# Nanobody variants against pyridoxine 5'-phosphate synthase

The target is pyridoxine 5'-phosphate synthase from *Crocosphaera watsonii* WH 0005.

Target sequence: MLTLGVNIDHVATVRQARRTVEPDPVAAAVLAELGGANGITAHLREDRRHIQDRDIRLLRETVRTHLNLEMAATEEMVSIALDVKPDYVTLVPEKREEVTTEGGLDIAGSLEKLKMWWIASKAQTSL

Starting nanobody, numbered sequentially along the chain: QVQLVESGGGSVQPGESLRLSCQASGRLSNLNIMAWYRQAPGKQRELVARIFSSGTTKYGDSAWGRFTISRDNTRNTVYLQMTSLNVEDTAVYYCNGVRIDYEGEIWIQQYWGRGTQVTVSS

Structure prediction before any mutation:
Amino acid sequence: MLTLGVNIDHVATVRQARRTVEPDPVAAAVLAELGGANGITAHLREDRRHIQDRDIRLLRETVRTHLNLEMAATEEMVSIALDVKPDYVTLVPEKREEVTTEGGLDIAGSLEKLKMWWIASKAQTSL
Amino acid sequence: QVQLVESGGGSVQPGESLRLSCQASGRLSNLNIMAWYRQAPGKQRELVARIFSSGTTKYGDSAWGRFTISRDNTRNTVYLQMTSLNVEDTAVYYCNGVRIDYEGEIWIQQYWGRGTQVTVSS
């Protein structure tokens, strides 16, 4: 069975480039789910280049399928994940390294395969 | 393998102060993030204060201006100094810790204490 995860980062990229409130990645996530998406992916970068903290908070409240948060493994991003409680966390390297050796090289992000650890909800509720 | 043990809870009158302590012990007990959460009866658990390894702090809305989180990394201990307590601060206070291990594959582990009761009543 094929599952469809939809990444909405580029919707936020356009919004930030226009310096407006539209297009709204949260609205795009709703449309993606109505269109058959089985999960929504958003990458909250440390520099907030596209996705903003508002987007992740609202996505948690509105996504009906699964929310996958892509993030660096920094203390700030881990703390955000603990507060938002996405269904999945995908650890990604955010630092781009342009190799300026002879000949120059654009490094297309080569994602190192990282183990994902489920950060959501192991809260101890018993006393 | 990390244990968090809270202490310092108790009963006080409105306007008084309490200091909570939480000591981390066990293998790998040098935690990256430490925090205090609380849960009042009938309410959801909420963040009170968080402190990062850098010493940078973040406070929940209910704690702003009245509570101070601090940590002693040599003792693997986090503290919550609570002042100007009122009845709405009555709750079980939980210590929370997170370890991020960068050696080899990245591992993120979360730990919780059993909680300590704080009761504010006249």

Every structure here, and every gain, loss or unchanged result, is a computational estimate rather than a measurement.

## The CDR loops and the target helix

Let's begin with Leu28→Gly in the binder's CDR1. It was predicted to help binding, and became the baseline for comparison. Neither residue touched the target steadily, but the pose shifted: binder Arg50 gained a hydrogen bond to the backbone of target Ser79, while binder Ile108 left target Ile119. Glycine's flexibility may have let the loop settle differently.

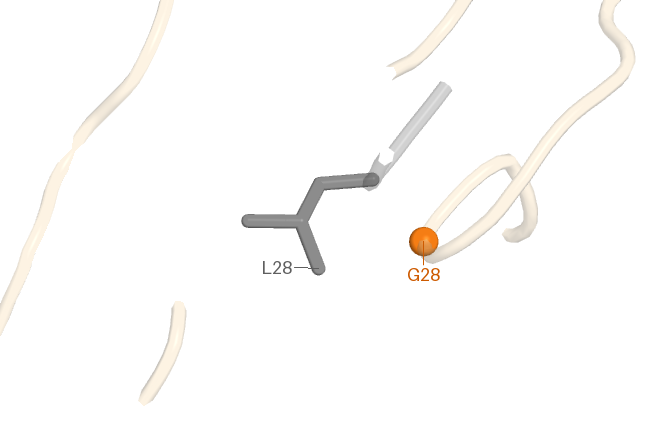
Leu28→Gly, with the old side chain gray and the new orange; target residues, blue in these close-ups, are too distant to appear. Here and below, any dashes link polar atoms that lie close in one sampled model; the text goes by what most predictions agree on, which may be fewer bonds.

With Phe52→Arg + Tyr102→His, the binder was expected to bind less readily, so the baseline stayed. In CDR2, Phe52 had rested against target Glu75 and Ser79, whereas arginine lay against Glu75 and Glu76 without forming a salt bridge. In CDR3, histidine kept tyrosine's hydrogen bond to the target's Ala73 backbone. The pose moved and binder Arg50 lost its new bond, though neither substitution could be blamed alone.

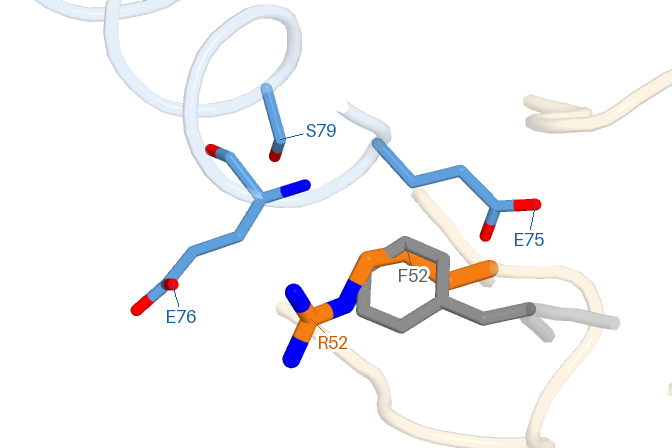
Phe52→Arg beside target Glu75, Glu76 and Ser79.

For Gly104→Ser + Ile108→Leu, both in CDR3, predicted affinity went up, and the pair joined the baseline. Position 104 made no steady contact either way. Ile108 had touched target Val78, Leu91 and Trp117, and leucine kept only Val78. However, binder Trp107 gained target Ala73 and Val78 as binder Ile106 withdrew from Ala73 and Leu91, and binder Phe52 reached target Glu76. The large tryptophan ring may have covered this nonpolar patch better.

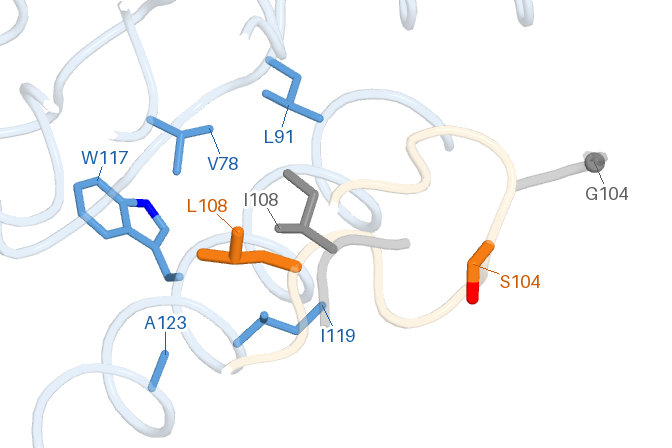
Ile108→Leu + Gly104→Ser, with target Val78, Leu91 and Trp117.

## Polar contacts at Glu75, Ser79 and Asp83

Consider Asn32→Phe + Gln110→Glu. It was predicted to hurt binding badly and was dropped. Asn32 in CDR1 had hydrogen-bonded to target Glu75, which phenylalanine's ring cannot do, and the ring sat against Val78 instead. In CDR3, Gln110 had only grazed target Leu82 and Gln124, and glutamate made no steady contact. In the shifted pose, binder Ser54 and Thr56 bonded to Glu75, but binder Ile33 lost both Glu75 and Val78.

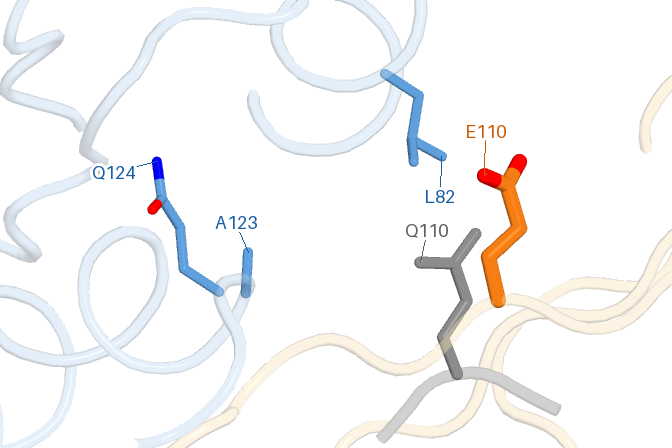
Gln110→Glu near target Leu82, Ala123 and Gln124.

Carrying Arg50→Tyr + Ile100→Val, the binder was modelled as binding far less readily, and the baseline stood. Arg50 in CDR2 had formed a salt bridge with target Asp83, hydrogen-bonded to Ser79 and leaned on Leu82. Ile100 in CDR3 had lain against target Glu75 and Val78. The variant had no reliable pose, so its contacts were unknown, but tyrosine lacks arginine's charge and valine has less reach than isoleucine.

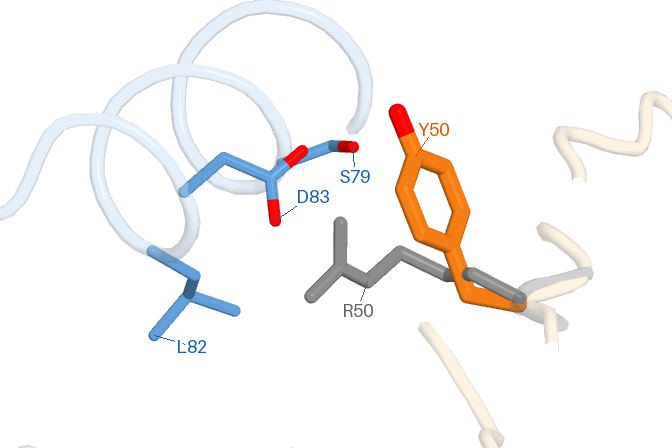
Arg50→Tyr laid onto the baseline pose, with target Ser79, Leu82 and Asp83.

For Lys58→Gly in CDR2, computed affinity went down, and lysine was retained. It had supplied a second salt bridge to target Asp83, while glycine made no steady contact. The pose shifted, and binder Arg50 lost its hold on target Ser79 and Leu82. The lysine therefore seemed to offer both a complementary charge and support for neighboring contacts.

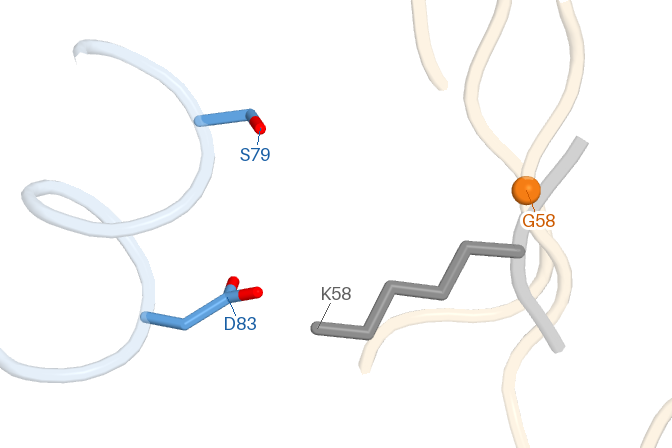
Lys58→Gly near target Ser79 and Asp83.

## Positions around the rim

Now take Leu108→Phe in CDR3. It left predicted binding about the same and was not adopted. Phenylalanine kept leucine's contact with target Val78 and added Trp117. The position evidently had room for a larger nonpolar side chain, but the extra contact brought no clear benefit.

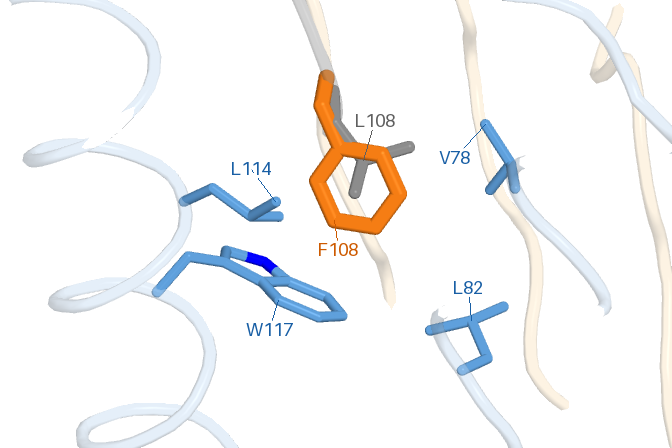
Leu108→Phe among target Val78, Leu82, Leu114 and Trp117.

With Ser54→Arg in CDR2, the binder was expected to bind much as before, so serine stayed. Neither side chain touched the target steadily, and binder Phe52 lost its contact with target Glu76. Although the nearby helix is acidic, the added positive charge found no lasting partner.

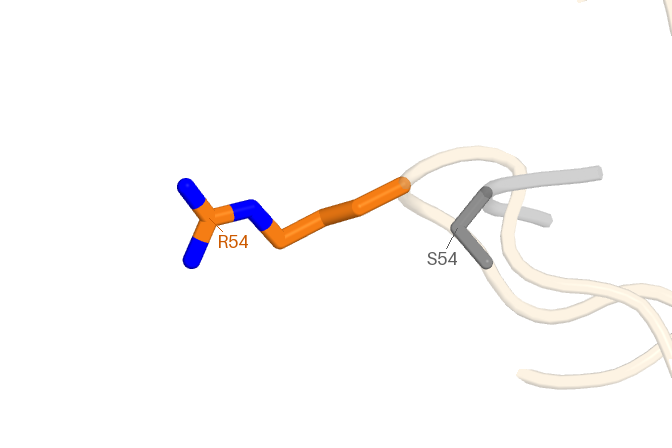
Ser54→Arg, with no target residue close enough to draw.

## The helix face and the Ala73 loop

For Asn32→Arg + Arg50→Ser, predicted affinity fell steeply, and the pair was discarded. No dependable pose emerged. Serine is too short and uncharged to replace Arg50's links to target Ser79, Leu82 and Asp83. Arginine at binder position 32 could in principle pair with target Glu75, but is much longer than the asparagine that had bonded there. Either change could have contributed.

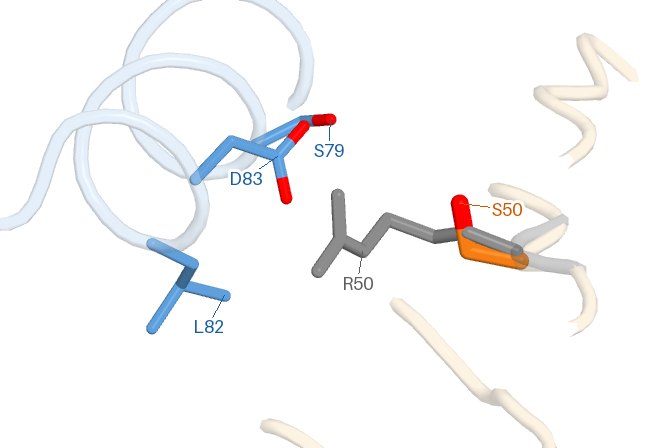
Arg50→Ser laid onto the baseline pose, with target Ser79, Leu82 and Asp83.

Let's turn to Asn30→Asp + Tyr102→Pro. It was predicted to help binding and became the new baseline. Position 30 in CDR1 had no steady target contact before or after, and proline sat against target Ala73 as tyrosine had. The pose shifted, but the contacts did not explain the gain. Proline may have stiffened CDR3, though its effect was never separated from the aspartate's.

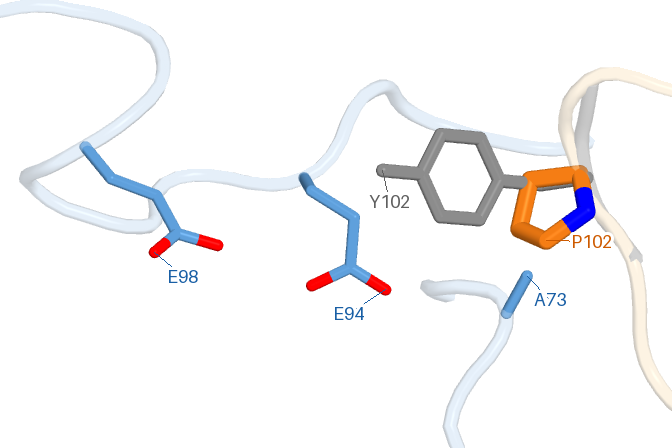
Tyr102→Pro near target Ala73, Glu94 and Glu98.

Given Ser53→Ile + Ile100→Leu, the binder was computed to bind far less readily, and neither change was kept. Ser53 in CDR2 had made two hydrogen bonds to target Glu75, one through the backbone, and nonpolar isoleucine made neither. Ile100 had spanned target Ala73, Glu75 and Val78, while leucine touched only Val78. As the pose moved, binder Asn32 and Ile33 also lost Glu75, and new bonds from binder Ser54 and Thr56 apparently could not compensate.

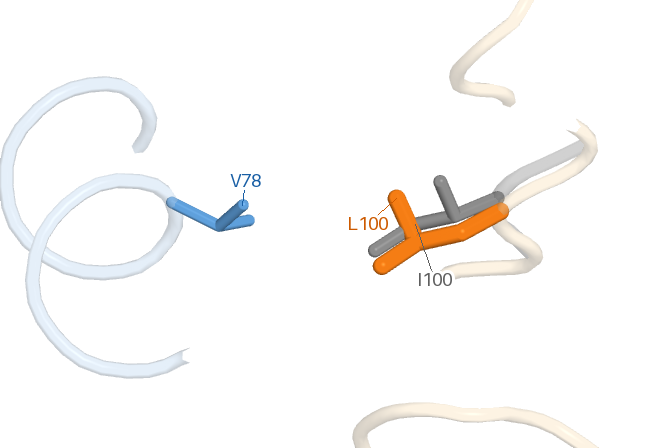
Ile100→Leu beside target Val78, with the baseline laid onto the new pose.

## The nonpolar patch around Val78

For Ile33→Val + Ile100→Asp, modelled affinity dropped sharply, leaving the baseline in place. Both isoleucines had pressed against target Glu75 and Val78, and the variant could not be placed with confidence. The pair shortened one nonpolar side chain and gave the other position a negative charge, probably a poor match for that surface.

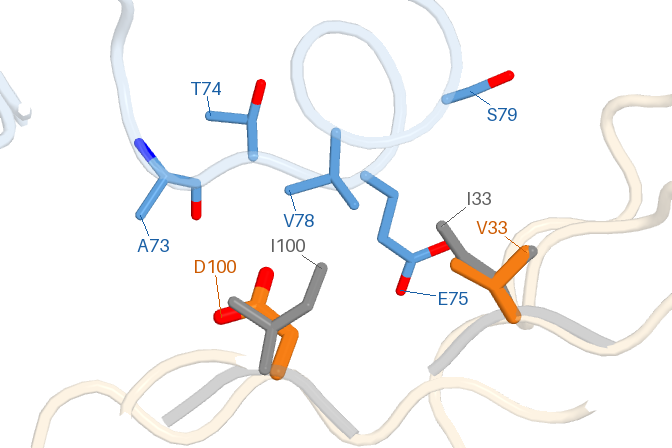
Ile33→Val + Ile100→Asp laid onto the baseline pose, with target Ala73, Glu75 and Val78.

Consider Ile100→Val on its own. It was predicted to hurt binding and was set aside. One carbon smaller, valine kept target Val78 but lost Ala73 and Glu75, and binder Trp107 also lost Ala73. Being nonpolar was apparently not enough, as the side chain also needed reach.

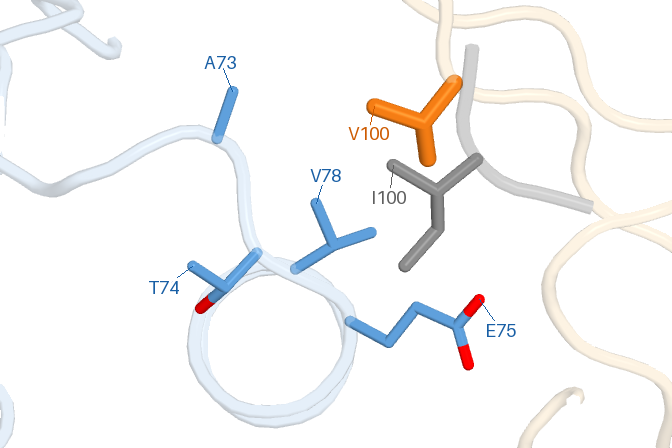
Ile100→Val near target Ala73, Thr74, Glu75 and Val78.

With Ile100→Glu, the binder was expected to bind far less readily, and isoleucine remained. There was no trustworthy pose to inspect. Glutamate has length, but in isoleucine's place it would bury a charge against target Val78 and approach the like charge of Glu75. That would also fit the earlier result with aspartate.

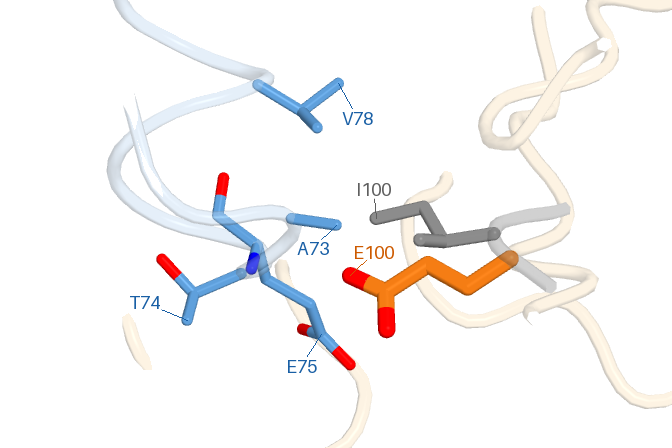
Ile100→Glu laid onto the baseline pose, with target Ala73, Thr74, Glu75 and Val78.

For Ile100→Leu + Trp107→Phe, predicted affinity declined, and the baseline was unchanged. Leucine held target Glu75 and Val78 but not Ala73. Trp107 in CDR3 had covered target Met71, Ala73, Val78, Val89 and Leu91, and the smaller ring missed Met71 and Val89, both in strands. The pose shifted and binder Leu108 left Val78, so thinner nonpolar packing was a plausible cause.

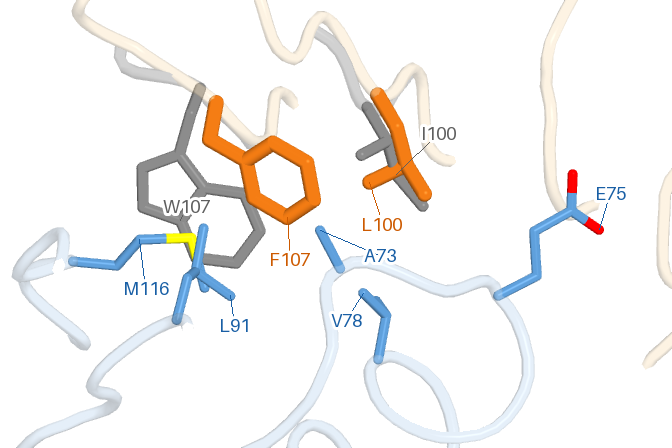
Ile100→Leu + Trp107→Phe, with target Ala73, Glu75, Val78 and Leu91.

## The neighbors of Glu75 and Val78

Now take Phe52→Tyr + Ser53→Asn. It was predicted to hurt binding greatly and was not carried forward. Tyrosine preserved phenylalanine's contacts with target Glu75, Glu76 and Ser79 and added a hydrogen bond to Ser79. Asparagine, however, kept only the backbone bond to Glu75, and binder Asn32 lost its bond there too. The bonds to Glu75 seemed to matter more than the new one.

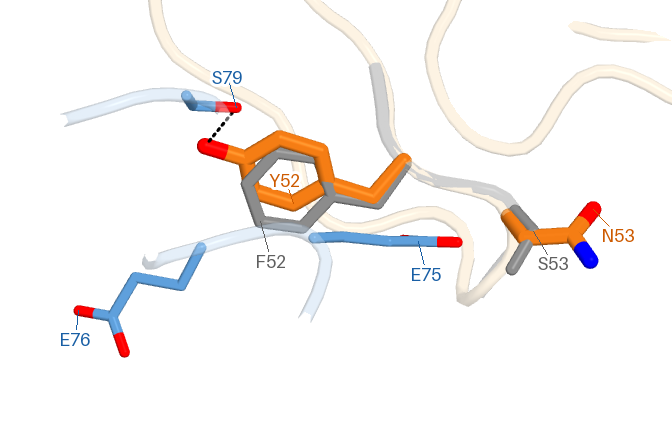
Phe52→Tyr + Ser53→Asn beside target Glu75, Glu76 and Ser79.

Carrying Asn32→Gly + Ile33→Tyr, the binder was modelled as binding much less readily, so both original residues stayed. Glycine only brushed target Glu75, without asparagine's hydrogen bond. Tyrosine kept Glu75 but traded Val78 for Ser79. In the altered pose, binder Gln110 gained target Leu82, while binder Arg50 lost both Leu82 and its bond to the Ser79 backbone. The CDR1 changes thus appeared to disturb CDR2 as well.

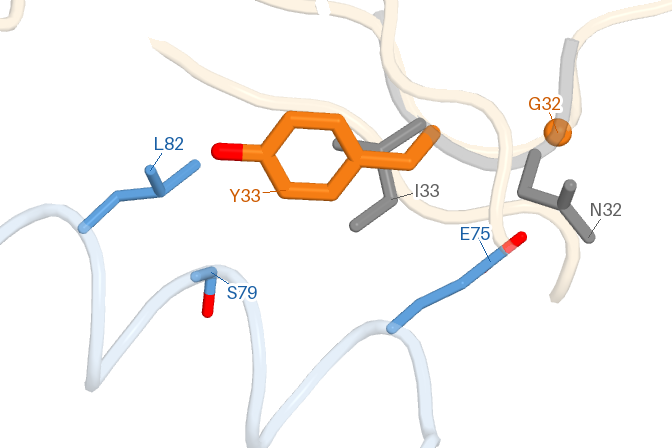
Asn32→Gly + Ile33→Tyr near target Glu75, Ser79 and Leu82.

For Ile100→Leu + Leu108→Phe, computed affinity was roughly flat, and the baseline was kept. The pose shifted, with Leu100 lacking isoleucine's contact with target Ala73 and Phe108 adding target Leu82 to Val78. Leucine was therefore tolerable at position 100, at least in this pairing. That suggested, without proving, that Ser53→Ile and Trp107→Phe had driven the earlier losses that included it.

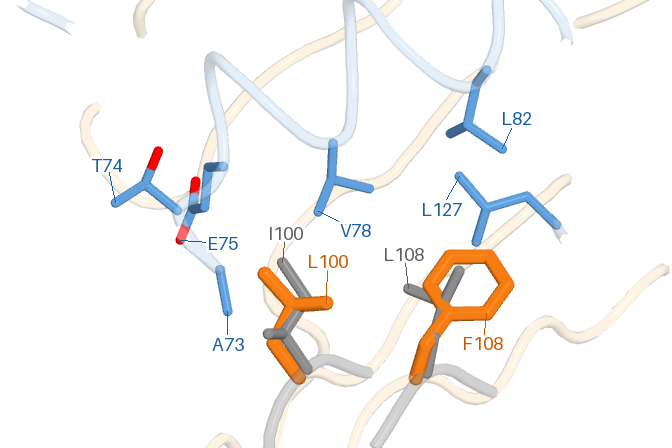
Ile100→Leu + Leu108→Phe, with target Ala73, Glu75, Val78 and Leu82.

## The whole interface

The best design carried Leu28→Gly + Asn30→Asp + Tyr102→Pro + Gly104→Ser + Ile108→Leu. It was predicted to bind far better than the starting nanobody, with a confidently modelled interface.

Final sequence: QVQLVESGGGSVQPGESLRLSCQASGRGSDLNIMAWYRQAPGKQRELVARIFSSGTTKYGDSAWGRFTISRDNTRNTVYLQMTSLNVEDTAVYYCNGVRIDPESEIWLQQYWGRGTQVTVSS

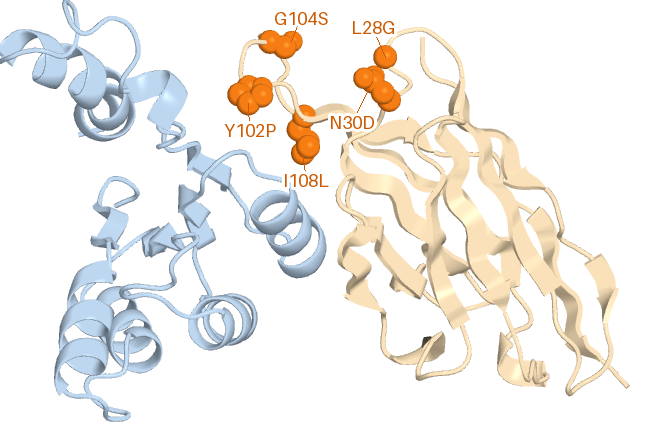
The final complex, with the target pale blue, the binder pale orange and the substituted side chains as orange spheres.

Against this target, the predictions favor compact hydrogen-bond donors at binder positions 32 and 53, where asparagine and serine met target Glu75. They favor positive side chains at 50 and 58 to pair with target Asp83, with Arg50 also bonding to Ser79 and Phe52 lying along the helix. The patch around target Val78 calls for nonpolar coverage: isoleucine at 33, isoleucine or possibly leucine at 100, leucine or phenylalanine at 108, and a tryptophan at 107 large enough to reach the strands.

The predictions argue against shortening position 100 or making it acidic, removing the charges facing Asp83, and giving up the existing bonds to Glu75, although much of that evidence came from paired substitutions. An added contact or an unpartnered charge was not enough to help. The modelled gains came from changes at the edges of the interface that left its main polar contacts intact.